The target is a HicB-like antitoxin domain protein from Paraburkholderia: MRDFSWVSAEATVHYPLYVQRDGQRYRGVFADFPWVEVEGRTFDDLAVSAERLVQRMYHGSEHILPAPTSDMSALQALDMDDGEGLWMFVDIDLMNVQSHSVFVQISLCRSVLQEIDLAAQRRHIGRSAYITLACFHELAHVSDEVALRRS

The starting design is a 93-residue minibinder: MALNDPDLIDYNKLVAMRRIDREAEESELGRVFKERAEKLSDEYREAFEETSGSGDPETRMELFDEFFEELFDILDEFREAYREEQREEERRR

Predicted structure:
């Protein structure tokens, strides 16, 4: 066995990309990293470019990966959903983004683990991915507080 | 939910219909193009259901790509038809 038993959940996270067609090209903007724009001639080109850009932004860095917006109602409420484009999801493999990932064993209260698994299931991601994103989200709040104090 | 291909098809159908309604909600033009978007969505939802269960992921990806391409085509055709209708209204003035 290559990994421990709960690895059946993939470390893949799905980020929504708002795609617009301009002639023979597609442009995509992430809902969760609106400063990241990608282009491609096919949807596959878009997905490849998007993953590589995220890898470049977060590889070996202390930057916090934002939590994906996966609720369709939330996406409809965004200003960027102007109806001129369509939504697709891009698979981001956290192992490719964080080349220094390590395997760890942790202990959690049973009730907390159950809530984590339910939350991960609602987002269609694995336990490890959910825990990683939740920690990234919490750490981003701490970083924002420090940045605000320095300004 | 975002990973369920039929839900994403329905969602993008609604996005397209809202785009059409922004300019042509109560017109025959709007009705025609919304009907095309609805029919396209129904066809691809049905095709997707035929691959449901343990269907090949590559085949499902190709169905999505085809759906998106055709939905973009509907929107492009709507925009051109709407522009022509506006040009005709300006000429009558």
């Amino acid at each position: 066995m290559r990994d421990f038993s709960w690895v059946s959940a993939e470390a893949t996270v799905h980020y929504p990309l708002y795609v617009q067609r301009d002639g023979q090209r597609y442009r995509g903007v992430f809902a969760d990293f609106p400063w990241v724009e990608v282009e491609g001639r096919t949807f596959d080109d878009l997905a490849v470019s998007a993953e590589r850009l995220v890898q470049r932004m977060y590889h070996g860095s202390e930057h916090i990966l934002p939590a994906p917006t996966s609720d369709m109602s939330a996406l409809q409420a965004l200003d960027m959903d102007d109806g001129e484009g369509l939504w697709m999801f891009v698979d981001i493999d956290l192992m490719n983004v964080q080349s220094h990932s390590v395997f760890v064993q942790i202990s959690l209260c049973r009730s907390v683990l159950q809530e984590i698994d339910l939350a991960a299931q609602r987002r269609h991601i694995g336990r490890s991915a959910y825990i990683t994103l939740a920690c990234f989200h919490e750490l981003a709040h701490v970083s924002d507080e420090v940045a605000l104090r320095r300004s | 939910m975002a990973l369920n291909d039929p839900d994403l098809i329905d969602y993008n159908k609604l996005v397209a219909m809202r785009r059409i309604d922004r300019e042509a909600e109560e017109s025959e033009l709007g009705r025609v193009f919304k009907e095309r978007a609805e029919k396209l969505s129904d066809e691809y939802r049905e095709a997707f259901e035929e691959t449901s269960g343990s269907g090949d992921p590559e085949t499902r990806m190709e169905l999505f790509d085809e759906f998106f391409e055709e939905l973009f085509d509907i929107l492009d055709e709507f925009r051109e038809a709407y522009r022509e209708e506006q040009r005709e209204e300006e000429r009558r003035r």

The site spans several target strands, bordered by helices and loops. The binder's helix 1 lies against the target's Met72, Gln76 and the stretch from Asp81 to Phe89. Its helix 3 covers the target's Val19, Tyr26, Phe43 and Leu86 and pairs with Arg21.

Every structure and outcome here is computed, and nothing is measured in a lab. Each variant is compared with the parent sequence, meaning the best design up to that point.

F72L is flagged as probably binding more loosely than the parent sequence. The binder's Phe72, in helix 3, rests against the target's Val19, Gln20, Arg21, Tyr26, Phe43 and Leu86, with a backbone hydrogen bond to Arg21. Leucine keeps only Tyr26 and Leu86, and the binder's Arg19 loses its salt bridge to the target's Glu84. Leucine is hydrophobic too, but seems too small to span this patch.

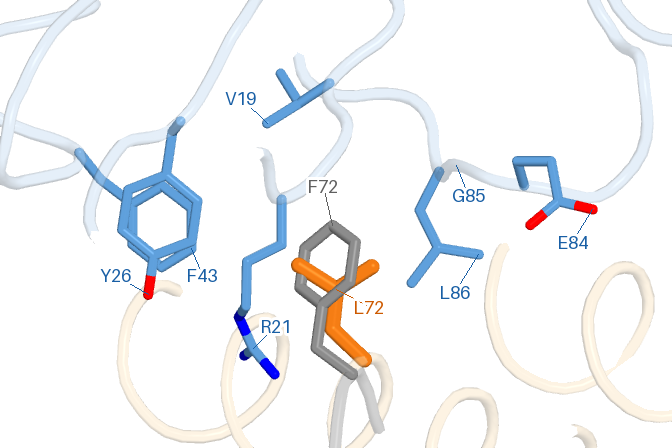
F72L near the target's Val19, Tyr26, Phe43 and Leu86, with the old side chain gray, the new one orange and target residues blue. Dashes in these pictures mark polar contacts in a single prediction; the text goes by what most predictions agree on, which may be fewer bonds.

For R22K+L71V, predicted binding is weaker than that of the parent sequence. In helix 1, the binder's Arg22 forms a salt bridge with the target's Glu84 and a hydrogen bond to the Asp82 backbone. Lysine holds neither, and the binder shifts, while Val71 in helix 3 still meets the target's Leu86. The lost polar contacts are a plausible cause, though the two changes cannot be separated.

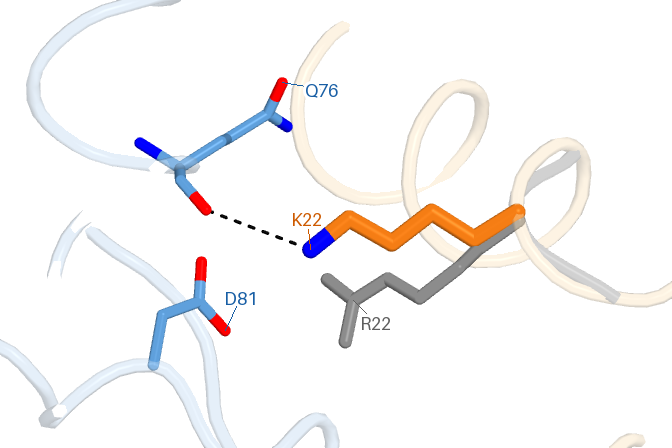
R22K near the target's Gln76 and Asp81, with the old binder laid onto the new pose.

V15A moves predicted binding upward. The binder's Val15, in helix 1, only grazes the target's Asp81, Gly83 and Gly85, and alanine makes no lasting contact, so the contacts do not explain the gain. Alanine does suit a helix better than the beta-branched valine, which may help. V15A joins the parent sequence.

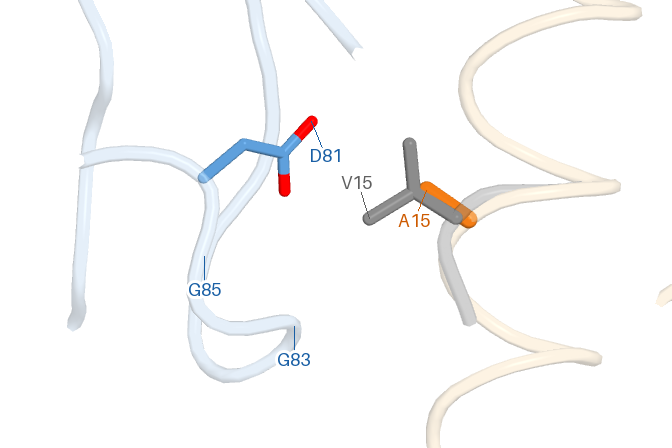
V15A beside the target's Asp81, Gly83 and Gly85.

When F72L+D73P is introduced, predicted binding is greatly weakened, and no reliable bound arrangement emerges. Besides shrinking the binder's residue 72, this variant removes Asp73, a salt-bridge partner of the target's Arg21. Proline also lacks the backbone NH that a helix needs, so it may distort helix 3 at the interface.

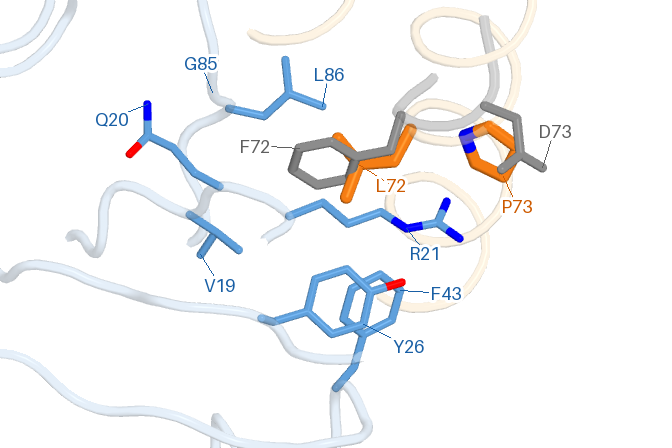
F72L+D73P with the target's Val19, Arg21, Tyr26, Phe43 and Leu86.

The sequence containing N12T+R79N is expected to bind more loosely. The binder's Asn12, in helix 1, touches the target's Leu86 and hydrogen bonds to the Trp87 backbone, whereas threonine touches Met88 instead. Arg79, in helix 3, holds the target's Glu84 by a salt bridge and a backbone hydrogen bond, whereas asparagine merely rests against it. The binder shifts, and either polar loss could be responsible.

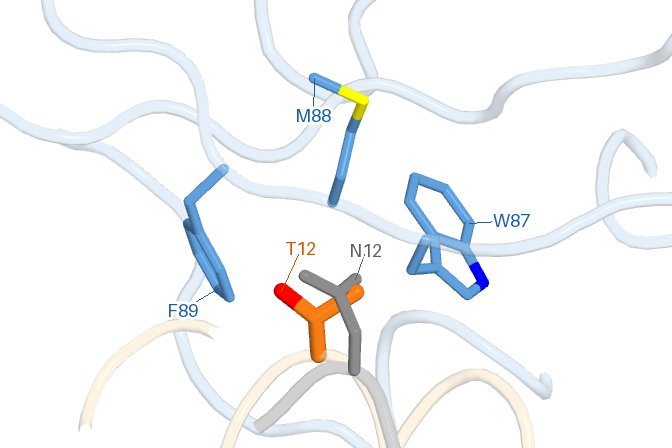
N12T near the target's Trp87, Met88 and Phe89, with the old binder laid onto the new pose.

L3V+R18M is flagged as probably much looser than the parent sequence. Leu3, in the binder's opening loop, lies on the target's Phe89, while the shorter valine only brushes Asp91. In helix 1, Arg18 hardly reaches the target's Gln76, while methionine settles against Met72, Ser73 and Gln76. The binder moves, however, and its Leu8, Tyr11 and Asn12 each lose a contact. New packing at one position may come at the expense of others.

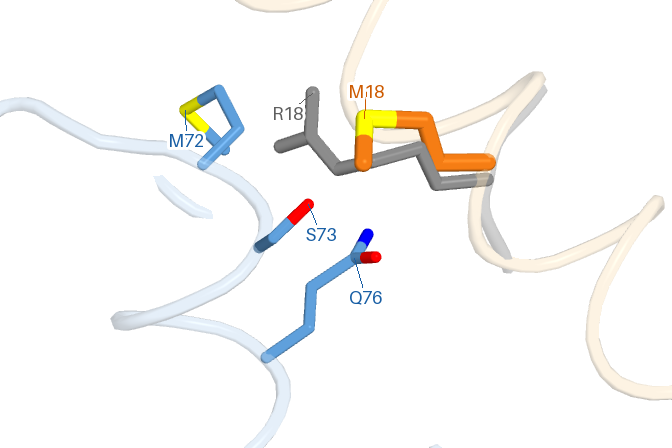
R18M near the target's Met72, Ser73 and Gln76, with the old binder laid onto the new pose.

For R22D, modelled binding is weaker than that of the parent sequence. Aspartate makes neither of arginine's bonds to the target's Asp82 and Glu84. This single change isolates the binder's position 22 and suggests that a long, positive side chain suits the acidic loop better than a short, negative one.

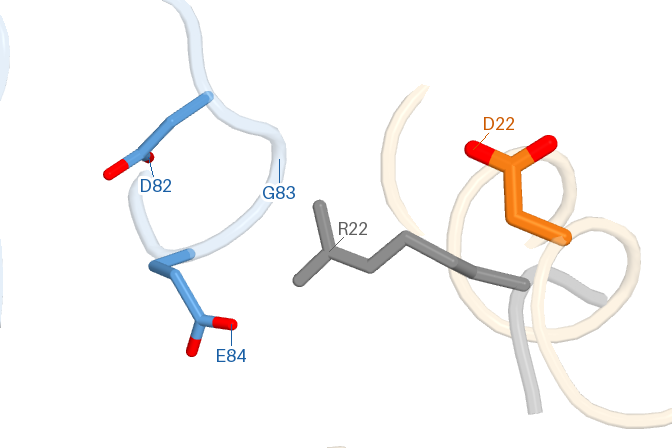
R22D opposite the target's Asp82, Gly83 and Glu84.

With R22K+F68P, the predicted direction of binding is downward. This time the binder's Lys22 keeps the salt bridge to the target's Glu84, though not the bond to Asp82. In helix 3, Phe68 covers the target's Phe43, Trp87 and Met88, whereas proline reaches Phe43 and Leu86. The missing ring and a strained helix could both contribute, as could the lysine.

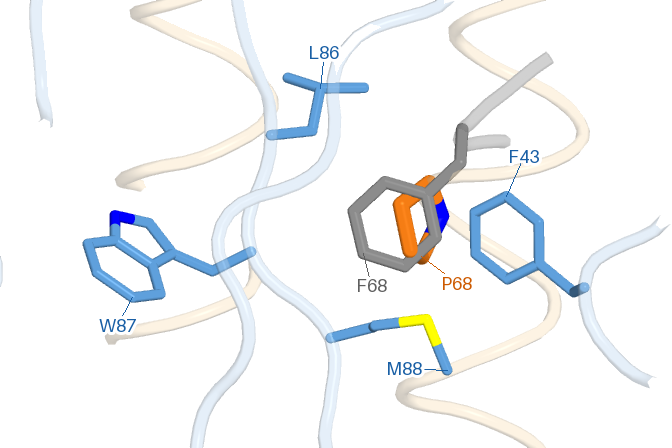
F68P with the target's Phe43, Leu86, Trp87 and Met88.

Introducing R22K+F72W weakens predicted binding. The binder's Lys22 only skims the target's Asp82 and Gly83. Trp72 keeps Gln20, Arg21 and Leu86 and adds Gly85, but gives up Val19, Tyr26 and Phe43. The larger ring appears to sit differently in the patch, although the lysine may share the blame.

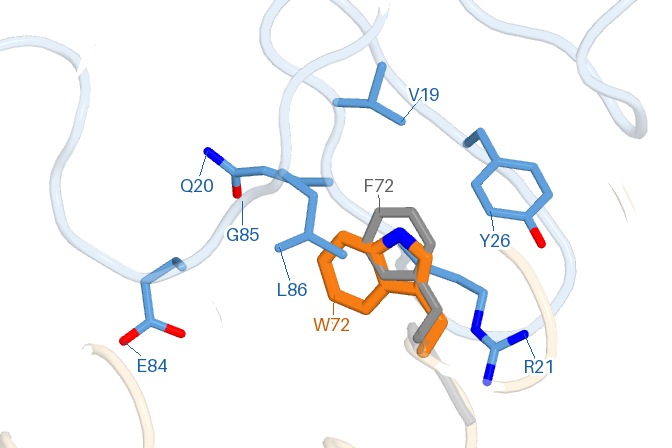
F72W among the target's Val19, Arg21, Tyr26, Gly85 and Leu86.

The sequence containing Y11F+F72W is predicted to bind more loosely. In helix 1, Phe11 keeps the tyrosine's contacts with the target's Met72 and Gln76 and adds Trp87. The binder's Trp72 again misses the target's Val19 and Phe43, and Arg22 loses its hydrogen bond to Asp82. Tryptophan is the likelier culprit, since it gives up the same two hydrophobic partners in both settings.

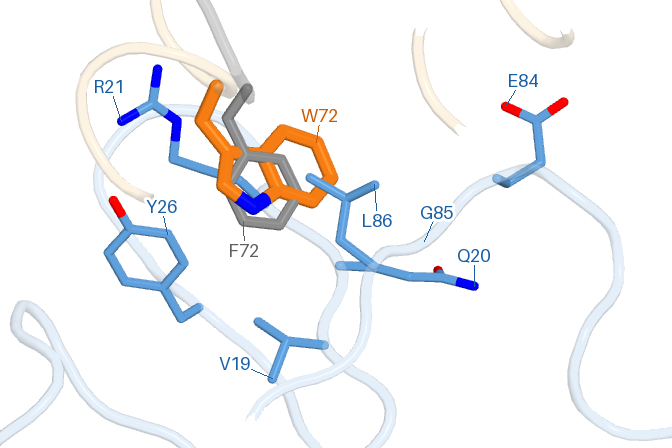
F72W with the target's Val19, Gln20, Arg21, Tyr26 and Leu86.

Y11F+L14M is flagged as probably tighter than the parent sequence. The binder's Phe11 again adds the target's Trp87 to Met72 and Gln76, while position 14, also in helix 1, stays clear of the target with either residue. Dropping the hydroxyl may let the ring sit better among nonpolar neighbors, but the methionine could matter indirectly. Both changes are carried forward.

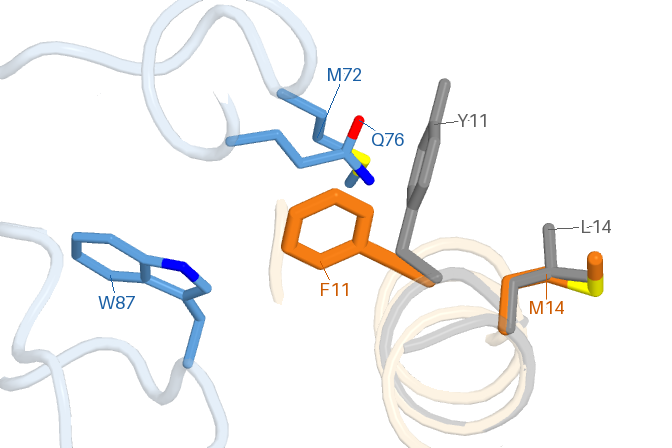
Y11F+L14M near the target's Met72, Gln76 and Trp87, with the old binder laid onto the new pose.

For E69D+D73N, computed binding is weaker than that of the parent sequence. The binder's Glu69, in helix 3, sits at the fringe of the target's Arg21, Tyr26 and Phe43. Aspartate gains a salt bridge to Arg21 and a hydrogen bond to Tyr26, while Asn73 trades the aspartate's salt bridge to Arg21 for a hydrogen bond. Polar contacts are gained overall, so they do not readily explain the decline.

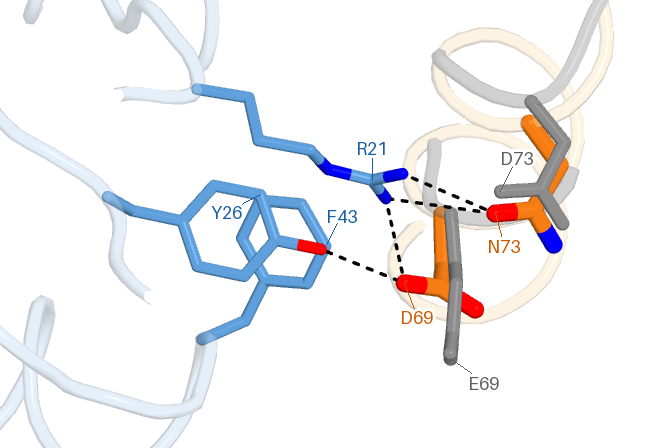
E69D+D73N facing the target's Arg21, Tyr26 and Phe43.

D5P+E69Y sends predicted binding upward. The binder's position 5 makes no steady target contact before or after, and lies at the start of helix 1, where proline is often tolerated. Tyr69 rests on the target's Phe43, which glutamate only grazed. The binder shifts, bringing Phe11 onto the target's Leu75 and Arg22 onto Gly83, while Asp65 leaves Phe43 and the like-charged Asp44. The aromatic pairing is an appealing explanation, but neither change is tested alone. Both enter the parent sequence.

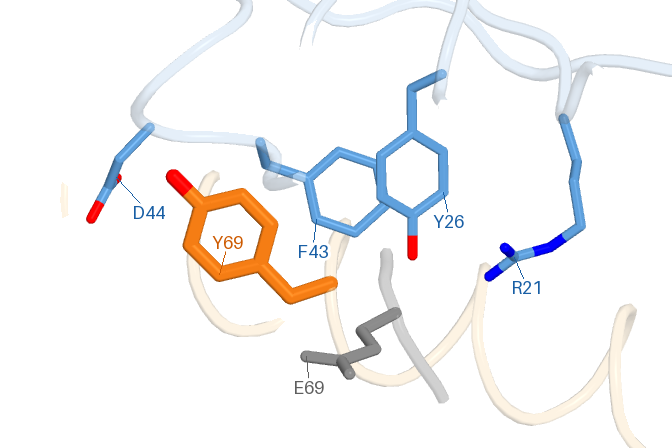
E69Y near the target's Arg21, Tyr26, Phe43 and Asp44.

When Y69K is introduced, predicted binding is greatly weakened. Lysine gives up the target's Phe43 and only brushes Arg21 and Tyr26. The binder shifts, and its Met61 leaves the target's His14. This supports a role for the ring at position 69, though a positive charge near Arg21 may also be unwelcome.

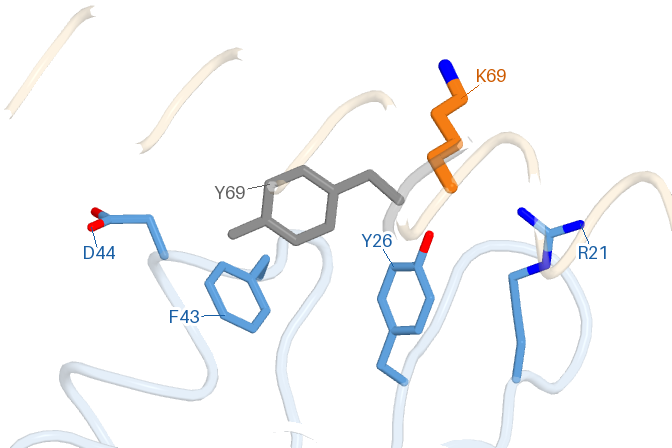
Y69K near the target's Arg21, Tyr26 and Phe43.

The sequence containing R79M+E89K is expected to bind far more loosely. The binder's Met79 loses both of arginine's bonds to the target's Glu84, and the binder shifts. Position 89, further along helix 3, has no lasting target contact either way. The lost arginine is the more direct explanation, although the charge reversal could also play a part.

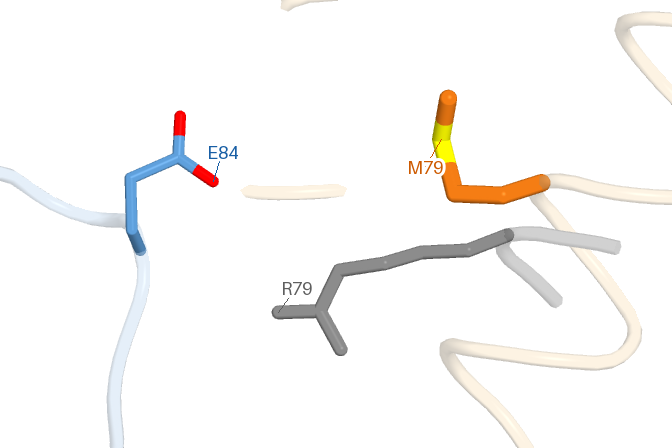
R79M beside the target's Glu84.

F11M is flagged as probably much looser than the parent sequence. The binder's Phe11 touches the target's Met72, Leu75, Gln76 and Trp87, but methionine keeps only Met72 and Trp87, and the pose changes. A flexible chain apparently fills this space less well than a flat, rigid ring.

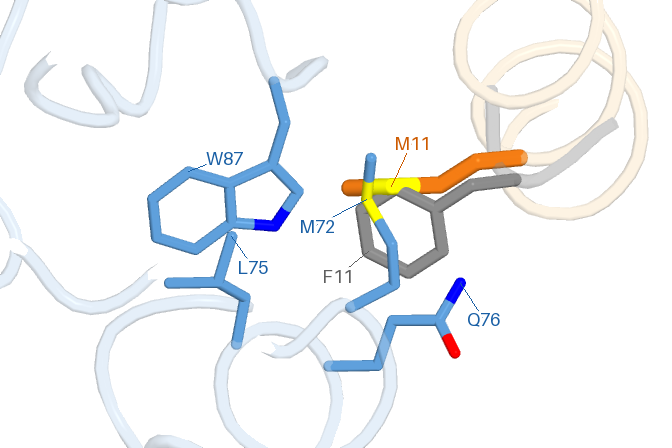
F11M among the target's Met72, Leu75, Gln76 and Trp87.

For L75K+R79M, predicted binding is far weaker than that of the parent sequence, and no dependable pose is found. The binder's Leu75, in helix 3, lies against the target's Leu86, so lysine would put a charge into a hydrophobic contact. Methionine also cannot replace Arg79's salt bridge to Glu84. Either change could be costly.

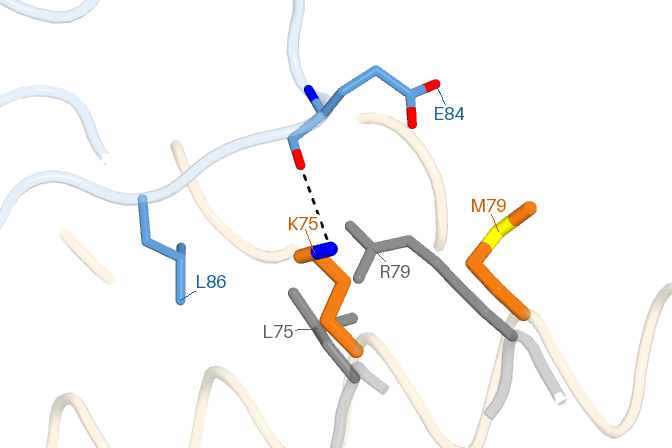
L75K+R79M with the target's Glu84 and Leu86.

F72L, made in the current parent sequence, sends predicted binding sharply downward. Leucine again holds only the target's Tyr26 and Leu86, losing Val19, Gln20 and Phe43, and the binder shifts. The preference for phenylalanine thus holds in two different backgrounds.

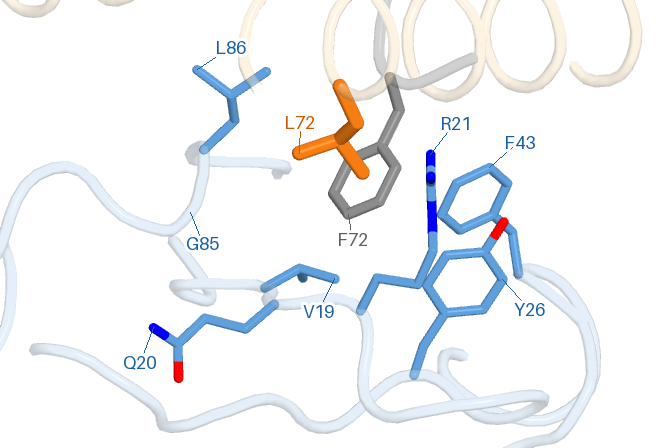
F72L with the target's Val19, Gln20, Tyr26, Phe43 and Leu86.

The best design overall carries D5P+Y11F+L14M+V15A+E69Y. Its interface is confidently modelled, and it is predicted to bind far better than the starting design: MALNPPDLIDFNKMAAMRRIDREAEESELGRVFKERAEKLSDEYREAFEETSGSGDPETRMELFDEFFYELFDILDEFREAYREEQREEERRR

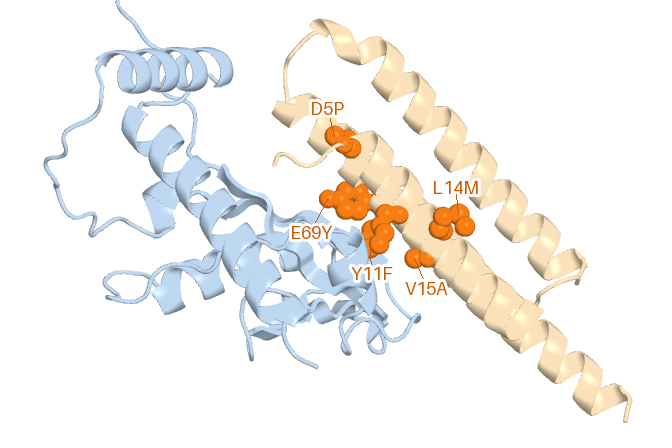
The final complex, with the target pale blue, the binder pale orange and side chains that differ from the start as orange spheres.

Against this target, the predictions favor aromatic rings on two mostly hydrophobic patches. On one, the binder's Phe11 meets the target's Met72, Leu75, Gln76 and Trp87. On the other, Phe68, Tyr69 and Phe72 gather around the target's Phe43, with Phe72 also spanning Val19, Tyr26 and Leu86. Single changes support Phe11, Tyr69 and Phe72 most directly. The binder's Leu71 and Leu75 add nonpolar cover for the target's Leu86, as Leu3 and Leu8 do for Phe89.

Around these patches, the predictions favor arginines at binder positions 22 and 79 facing the target's Glu84, asparagine at 12 for the Trp87 backbone, and aspartate near Arg21, supplied by Asp76 in the final design. Alanine is preferred to valine at 15. They argue against replacing the rings with leucine, methionine or lysine, and against an acid at 22. Less certainly, because these changes come in pairs, they disfavor tryptophan at 72, lysine at 22 or 75, and proline within helix 3.